# Antibody Fv variants against a Synechococcus pentapeptide repeat protein

Target, a pentapeptide repeat-containing protein from an unclassified Synechococcus: IEANLSQANLIWANLSGANLSGANLSGANLSGADLSRADLRGANLRGAKLGGTNLKGANLWGAKLSPGWDQFADLKGAILPDGAIHP

Starting Fv: VH: QVQLQESGPGLVKPSETLSLTCTVSGYSISSFGYWGWIRQPPGKGLEWIGSINFLGFTDYNPSLKTRVTISVDTSKNQFSLKLSSVTAADTAVYYCARNPGHFSRSSGVIIDVYDIWGQGTMVTVSS VL: QSALTQPPSASGSPGQSVTISCTGTSSDIGGGYYVSWYQQHPGKAPKLMIYEDSKRPSGVPDRFSGSKSGNTASLTVSGLQAEDEADYYCSSDSIDEGLVFGGGTKLTVL

Co-folded model of the target and the binder:
Amino acid sequence: IEANLSQANLIWANLSGANLSGANLSGANLSGADLSRADLRGANLRGAKLGGTNLKGANLWGAKLSPGWDQFADLKGAILPDGAIHP
Amino acid sequence: QVQLQESGPGLVKPSETLSLTCTVSGYSISSFGYWGWIRQPPGKGLEWIGSINFLGFTDYNPSLKTRVTISVDTSKNQFSLKLSSVTAADTAVYYCARNPGHFSRSSGVIIDVYDIWGQGTMVTVSS
Amino acid sequence: QSALTQPPSASGSPGQSVTISCTGTSSDIGGGYYVSWYQQHPGKAPKLMIYEDSKRPSGVPDRFSGSKSGNTASLTVSGLQAEDEADYYCSSDSIDEGLVFGGGTKLTVL
């Protein structure tokens, strides 16, 4: 889905398994959100807040993000923006 | 070796749609990479228009977003630009270019850089 | 104006060093986004000279170097040669505008 969620407040949202491919999530607050197994391929996540976000098994292939986005999120099994799988 | 070549009409009337195609050789457009359009008005600087990634998702300059469509045709190994409702301000050399998608582990992001450019095509908007 | 600020011109004599600045904000360079530099001779497509702040593509001489501190990136051209006379553009990704370019610097070799 190519939804426009720019600047959205999604703190603690349950988005597990959601289809967010191509979505505009620029500037969205996803702190504490559950994005486990979400499809985020090609999503625009520039400026998104991802502290405490569950990204286990999420697919971020081709996503655009801000530097340092991955330091505080749980990424086990996630597909990273370059296509590699996070251990 | 990877080569990019722009094609399309060099003259477009005001209010019509500018339409360009970039043909990619030596690399599959669906494999890996991000495919961009950049323009340069005569005597002026570079302006990024947008890109389409290897999965078909787009990223557009917000100042142009309402008028821009970038699309891919994987069967022809091509990507295209449409810019609607053109005015004289849209007169420029239009370049297509490749971002190879290098990933920085230290920052966690894909590096936004264009390493291979087409030679450019001049598009004039004139009544 | 452009999102990244460059001086409109720079000059130096053959053999000297010239530094071109590129200043942004916390939404681009200052936010940790990587800077690239492009060289453009008249009538030609831009050529990538520096990426990831300081890395050179294959074939670019080591007299071209890049650095970044805070909101400002710099391109230094040492051992200046006549063929270095060109326009130079910096670029960075940005939170609100996507990829942005500086306004360009015309480098003249005296």

The site lay mostly in target loops. VH CDR-H2 covered Ser21, Gly22, Arg41, Gly42 and Trp61, while CDR-H3 followed Lys64 through Trp69 and reached Pro81 and Asp82. VL met Arg46, Gly47, Ser66 and Pro67.

All structures and binding outcomes here were computed, with no measurements behind them. Numbering is sequential along each chain, and binder residues are marked VH or VL. Each variant was built on and compared with the incumbent, the best design so far.

Variant 1. VH p.Asp59Tyr and VL p.Asp93Ile replaced two acids that formed salt bridges with target Arg46, the VH one also with Lys64. With both applied, predicted binding went down sharply. The complex could not be modelled reliably, so the new contacts were unknown. Removing two counter-charges from this basic patch may have been too much, but neither mutation could be blamed individually.

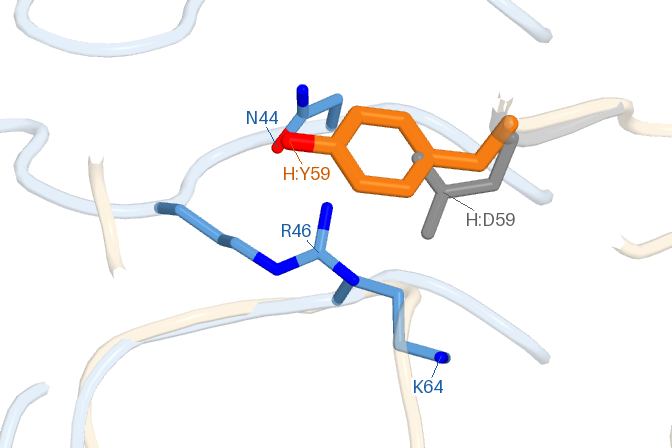
VH p.Asp59Tyr laid onto the earlier design's pose near target Asn44, Arg46 and Lys64, with the old side chain gray, the new one orange and target residues blue. The close-ups each come from a single predicted structure, whose polar contacts are dashed; only those that persist from model to model count as bonds in the text.

Variant 2. VH p.Leu55Met changed a residue resting on target Arg41 and Trp61, and VL p.Gly32Ala one that grazed Pro67. Little effect on affinity was expected, and the incumbent stayed. VH Met55 kept both contacts and VL Ala32 settled against Pro67. VH Tyr34 gained a hydrogen bond to the target Gly62 backbone while VH Asp59 lost its bridge to Lys64, perhaps an even trade.

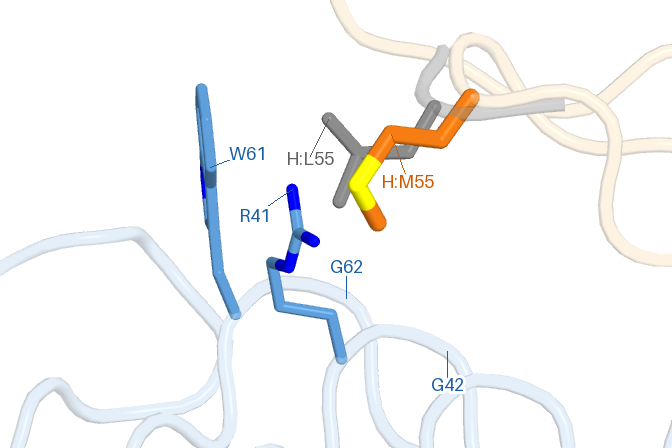
VH p.Leu55Met beside target Arg41, Gly42, Trp61 and Gly62.

Variant 3. VH p.Asn53Phe replaced a CDR-H2 residue that only brushed target Gly42 and Gly62. Predicted binding improved, and the mutation was kept. The ring packed against both glycines and Trp61. Glycines leave backbone exposed, which probably suited a flat aromatic face. VH Tyr34 also bonded to the Gly62 backbone and VH Asp112 paired with Arg46, although some packing on Arg41 and Asp82 was lost.

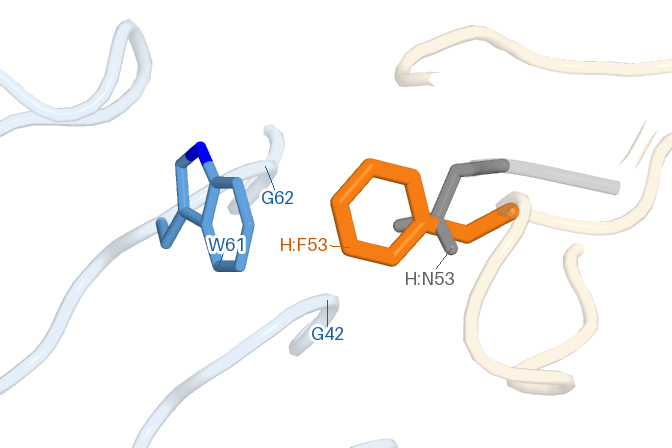
VH p.Asn53Phe beside target Gly42, Trp61 and Gly62.

Variant 4. VL p.Ile95Asp altered a CDR-L3 residue lying against target Gly47. The computed binding call was an improvement, making this the incumbent. The aspartate retained that contact and added a hydrogen bond to target Ser66, suggesting that this spot favored a small polar acceptor over a purely hydrophobic group.

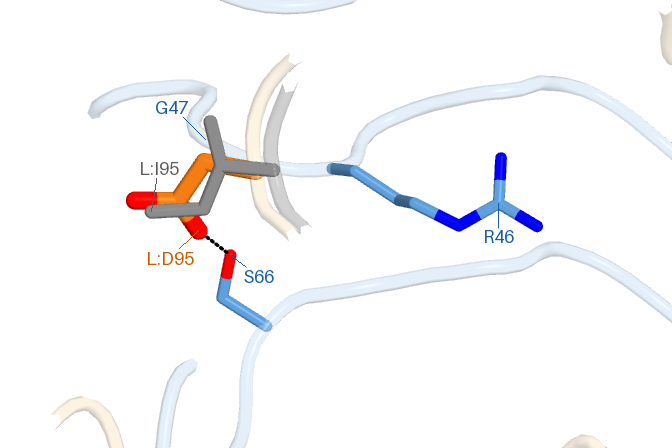
VL p.Ile95Asp beside target Arg46, Gly47 and Ser66.

Variant 5. VH p.Ile110Glu changed a CDR-H3 residue then packed against target Lys64 and Pro81. The swap gave a weaker predicted binder. Glutamate formed a salt bridge with Lys64 but left Pro81, while VH Ser107 lost target Pro67 and its backbone bond to Gly68, and VH Val109 lost Leu65. The isoleucine's compact, nonpolar shape probably helped seat the loop.

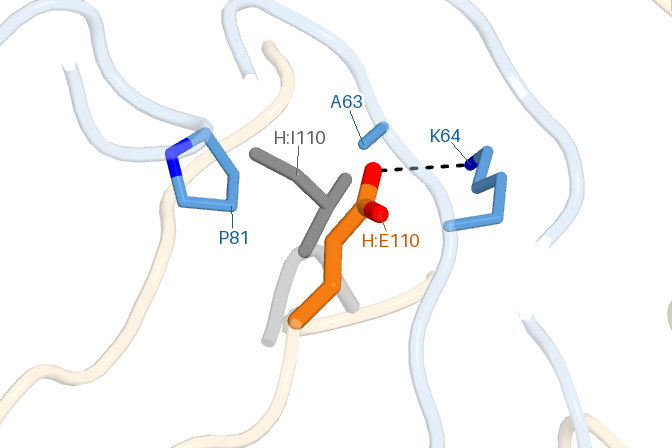
VH p.Ile110Glu beside target Ala63, Lys64 and Pro81.

Variant 6. VH p.Ile110Tyr replaced the same isoleucine against target Lys64 and Pro81. With it applied, predicted binding fell steeply. Tyrosine touched only Lys64. Both replacements had thus lost Pro81, pointing to a need for isoleucine's shape, though the contacts did not explain the size of this drop.

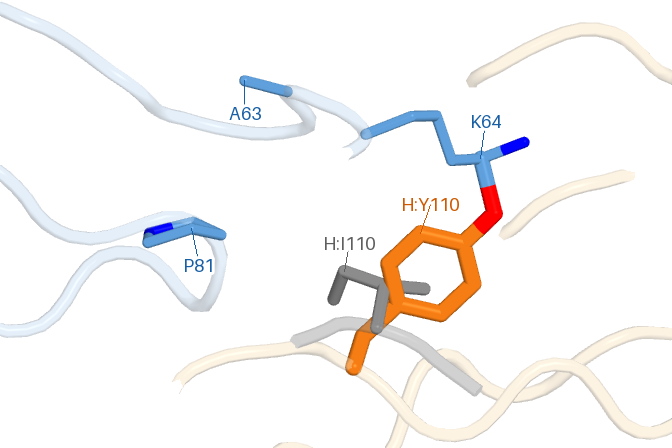
VH p.Ile110Tyr beside target Ala63, Lys64 and Pro81.

Variant 7. VL p.Gly31Pro altered a CDR-L1 residue in marginal contact with target Pro67. The expected effect on affinity was detrimental. The proline made no lasting contact, VH Ser107 and Val109 came off target Pro67, and the backbone bond to Gly68 disappeared. Restricting the CDR-L1 backbone may have disturbed neighboring CDR-H3.

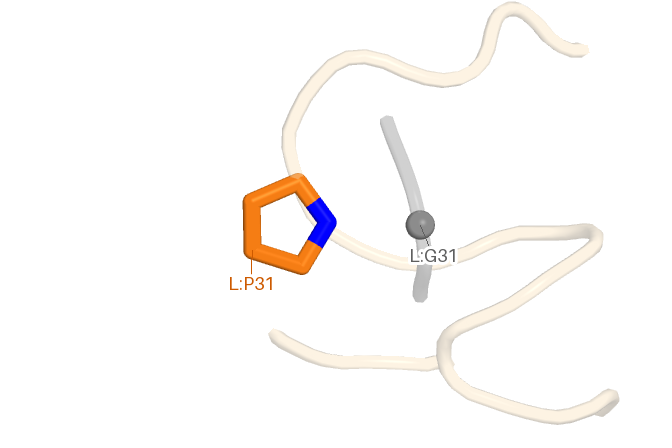
VL p.Gly31Pro, with the old binder laid onto the new pose and no target residue near enough to draw.

Variant 8. VH p.Phe103Tyr added a hydroxyl to a CDR-H3 ring resting on target Pro81 and Asp82. Predicted binding was essentially unaffected, and the mutation was not kept. The ring held the same contacts, and the hydroxyl apparently found no partner.

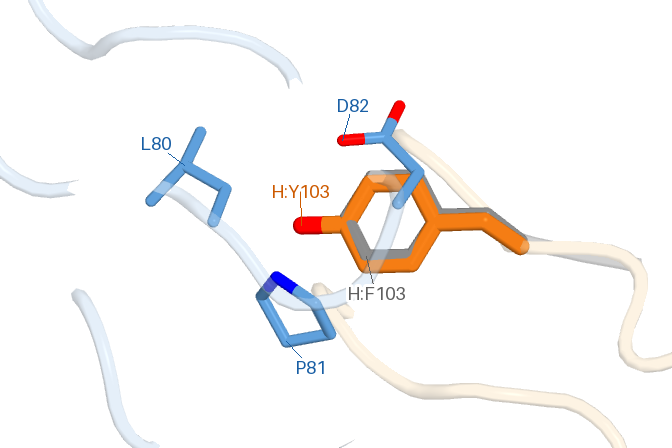
VH p.Phe103Tyr beside target Leu80, Pro81 and Asp82.

Variant 9. VH p.Leu55Glu replaced a leucine that now packed only on target Trp61. The computed call was weaker binding. Glutamate still touched Trp61 and gained a salt bridge with target Arg41. That pairing probably failed to repay the cost of stripping water from a carboxylate beside the indole.

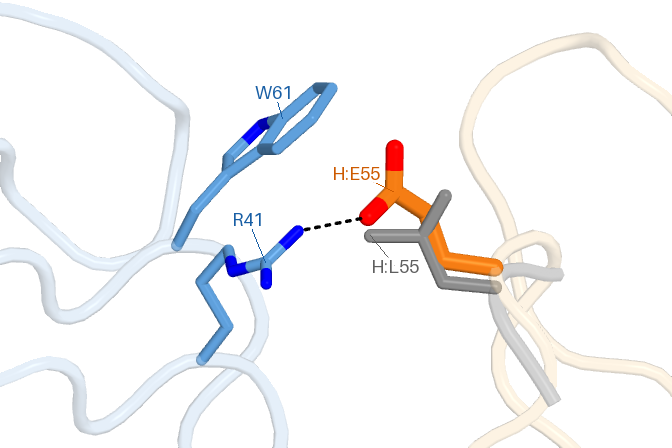
VH p.Leu55Glu beside target Arg41 and Trp61.

Variant 10. VH p.Phe53Trp enlarged the ring lying over target Gly42 and Gly62. The swap was predicted to bind much like the incumbent, which stayed. Tryptophan reached target Arg41 and Trp61 as well, but phenylalanine apparently already supplied most of the useful coverage.

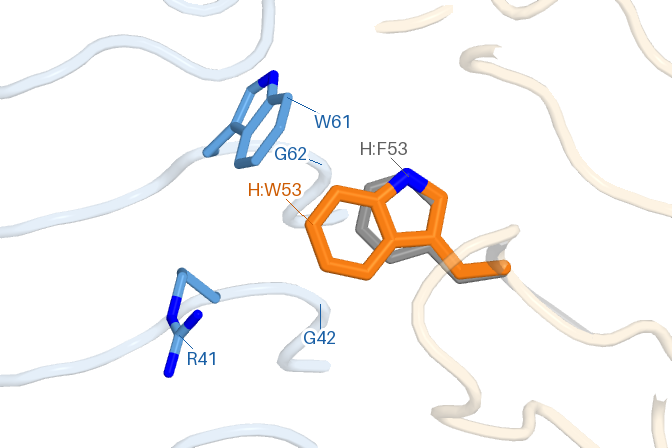
VH p.Phe53Trp beside target Arg41, Gly42, Trp61 and Gly62.

Variant 11. VH p.Leu55Ile changed a residue against target Trp61, and VL p.Glu97Lys a CDR-L3 residue with no persistent target contact. With both applied, predicted binding went up, and both were carried forward. VH Ile55 stayed on Trp61, VL Lys97 remained out of contact, and VH Phe53 lost Gly42. The contacts did not explain the gain, and neither mutation was tested alone.

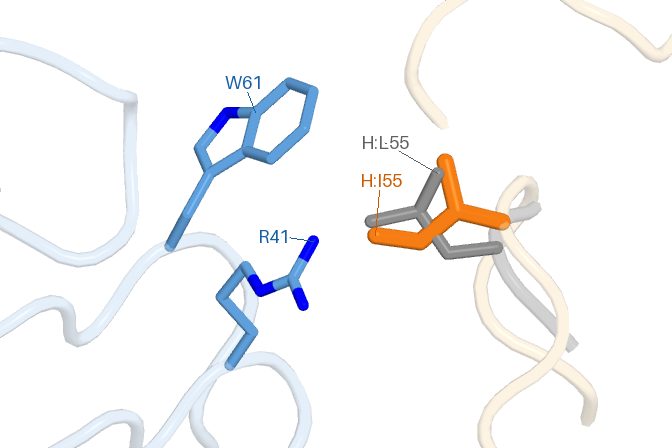
VH p.Leu55Ile beside target Arg41 and Trp61.

Variant 12. VL p.Gly98Asp placed an acid where CDR-L3 had skimmed target Arg46. The expected effect on affinity was strongly detrimental. The aspartate bridged to target Arg46 and Lys64, but VH Asp59 lost Arg46, VH Tyr34 lost its packing on Gly62, and VH Phe57 left Gly42. The added acid probably crowded a patch already supplied with counter-charges.

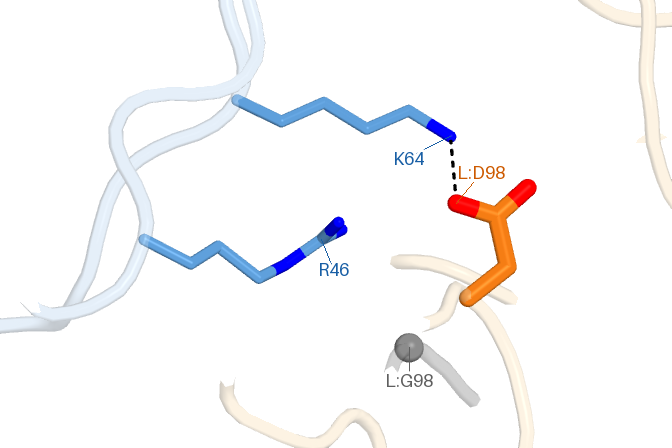
VL p.Gly98Asp beside target Arg46 and Lys64.

Variant 13. VL p.Tyr33Glu removed a CDR-L1 ring that hydrogen-bonded to target Ser66 and packed on Ser66 and Pro67. Predicted binding suffered badly. Glutamate found no stable contact, and VH Ser107 lost its backbone bond to Gly68. The tyrosine likely both gripped this target loop and supported CDR-H3.

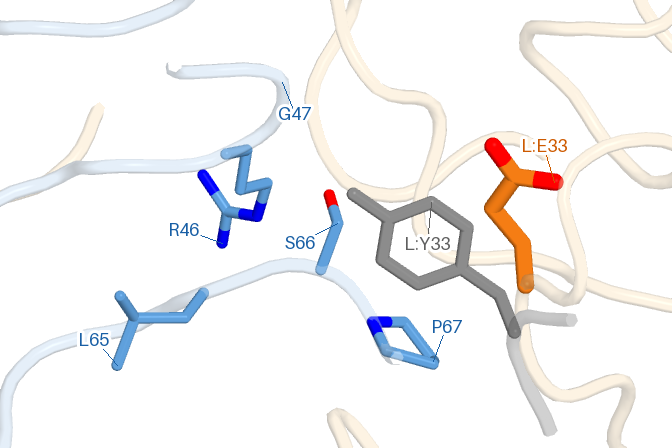
VL p.Tyr33Glu beside target Arg46, Gly47, Leu65, Ser66 and Pro67.

Variant 14. VH p.Asp59Tyr, this time alone, removed salt bridges to target Arg46 and Lys64. The computed call was roughly unchanged binding, so the aspartate stayed. Tyrosine packed on Lys64 and hydrogen-bonded to the target Gly42 backbone, perhaps compensating, while VH Phe53 and Ile55 left Trp61. This cast suspicion on VL p.Asp93Ile, or the combination, in variant 1, although the background had since changed.

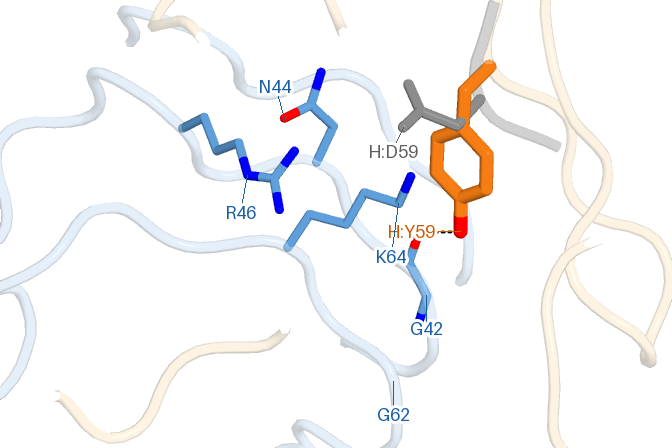
VH p.Asp59Tyr beside target Gly42, Asn44, Arg46, Gly62 and Lys64.

Variant 15. VH p.Phe57His changed the ring covering target Ser21, Gly22, Arg41 and Gly42, and VH p.Phe103Arg the ring on Pro81 and Asp82. The pair gave a weaker predicted binder. VH His57 hydrogen-bonded to target Glu2 and Ser21 but left Arg41 and Gly42. VH Arg103 kept its packing and bridged to Asp82, while VH Arg105 lost its own bridge there. Reduced nonpolar coverage may have been the cost, but the two effects were not separated.

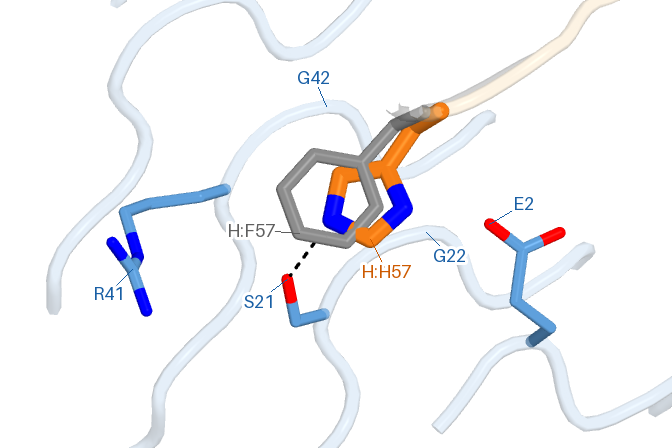
VH p.Phe57His beside target Glu2, Ser21, Gly22, Arg41 and Gly42.

Variant 16. VL p.Tyr33Val removed the ring on target Ser66 and Pro67, and VL p.Asp93Tyr an acid paired with Arg46. With both applied, predicted binding dropped sharply. VL Val33 made no lasting contact, VL Tyr93 packed on Arg46 without a salt bridge, and VH Asp59 lost its bridge there too. Either mutation could have contributed, consistent with variants 1 and 13.

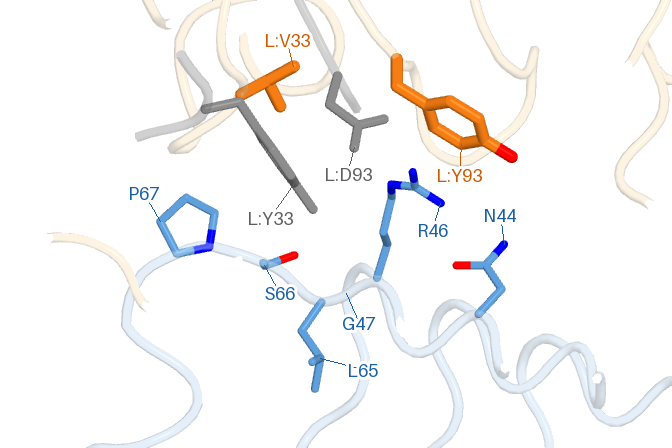
VL p.Tyr33Val and p.Asp93Tyr beside target Asn44, Arg46, Gly47, Leu65, Ser66 and Pro67.

The best design was variant 11, carrying VH p.Asn53Phe and p.Leu55Ile with VL p.Ile95Asp and p.Glu97Lys. Its interface was modelled with confidence, and it was predicted to bind far better than the start.

Final Fv: VH: QVQLQESGPGLVKPSETLSLTCTVSGYSISSFGYWGWIRQPPGKGLEWIGSIFFIGFTDYNPSLKTRVTISVDTSKNQFSLKLSSVTAADTAVYYCARNPGHFSRSSGVIIDVYDIWGQGTMVTVSS VL: QSALTQPPSASGSPGQSVTISCTGTSSDIGGGYYVSWYQQHPGKAPKLMIYEDSKRPSGVPDRFSGSKSGNTASLTVSGLQAEDEADYYCSSDSDDKGLVFGGGTKLTVL

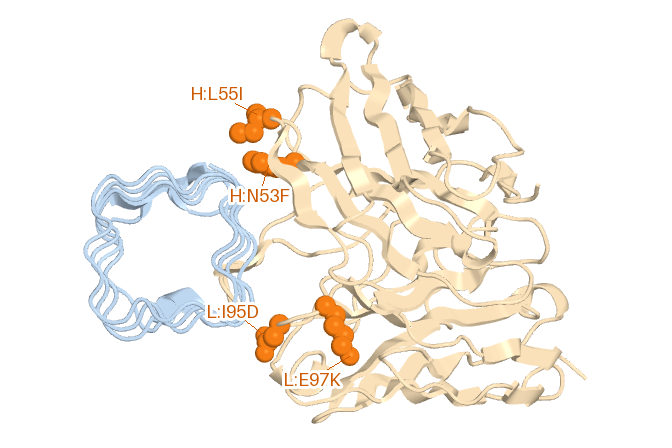
The whole final complex, with the target pale blue, the binder pale orange and side chains differing from the start as orange spheres.

Against this target, the predictions favored an aromatic at VH 53 and a nonpolar residue at VH 55 over the surface around target Trp61 and Gly62. Around target Ser66 and Pro67 they favored VL Tyr33, VL Asp95 and a flexible VL Gly31, with VH Ile110 on Lys64 and Pro81 probably steadying CDR-H3. Target Arg46 and Lys64 were served by VH Asp59 and Asp112, with VL Asp93 also on Arg46. Of these, VH 59 tolerated tyrosine, whereas VL Asp93 looked worth keeping, though it was never changed alone. Rings at VH 57 and 103 were likewise tentatively favored.

The predictions argued against extra bulk at VH 110, removing the ring at VL 33, and adding acids at VH 55, VH 110 or VL 98. Each of those acids made a new salt bridge, yet each lowered predicted binding.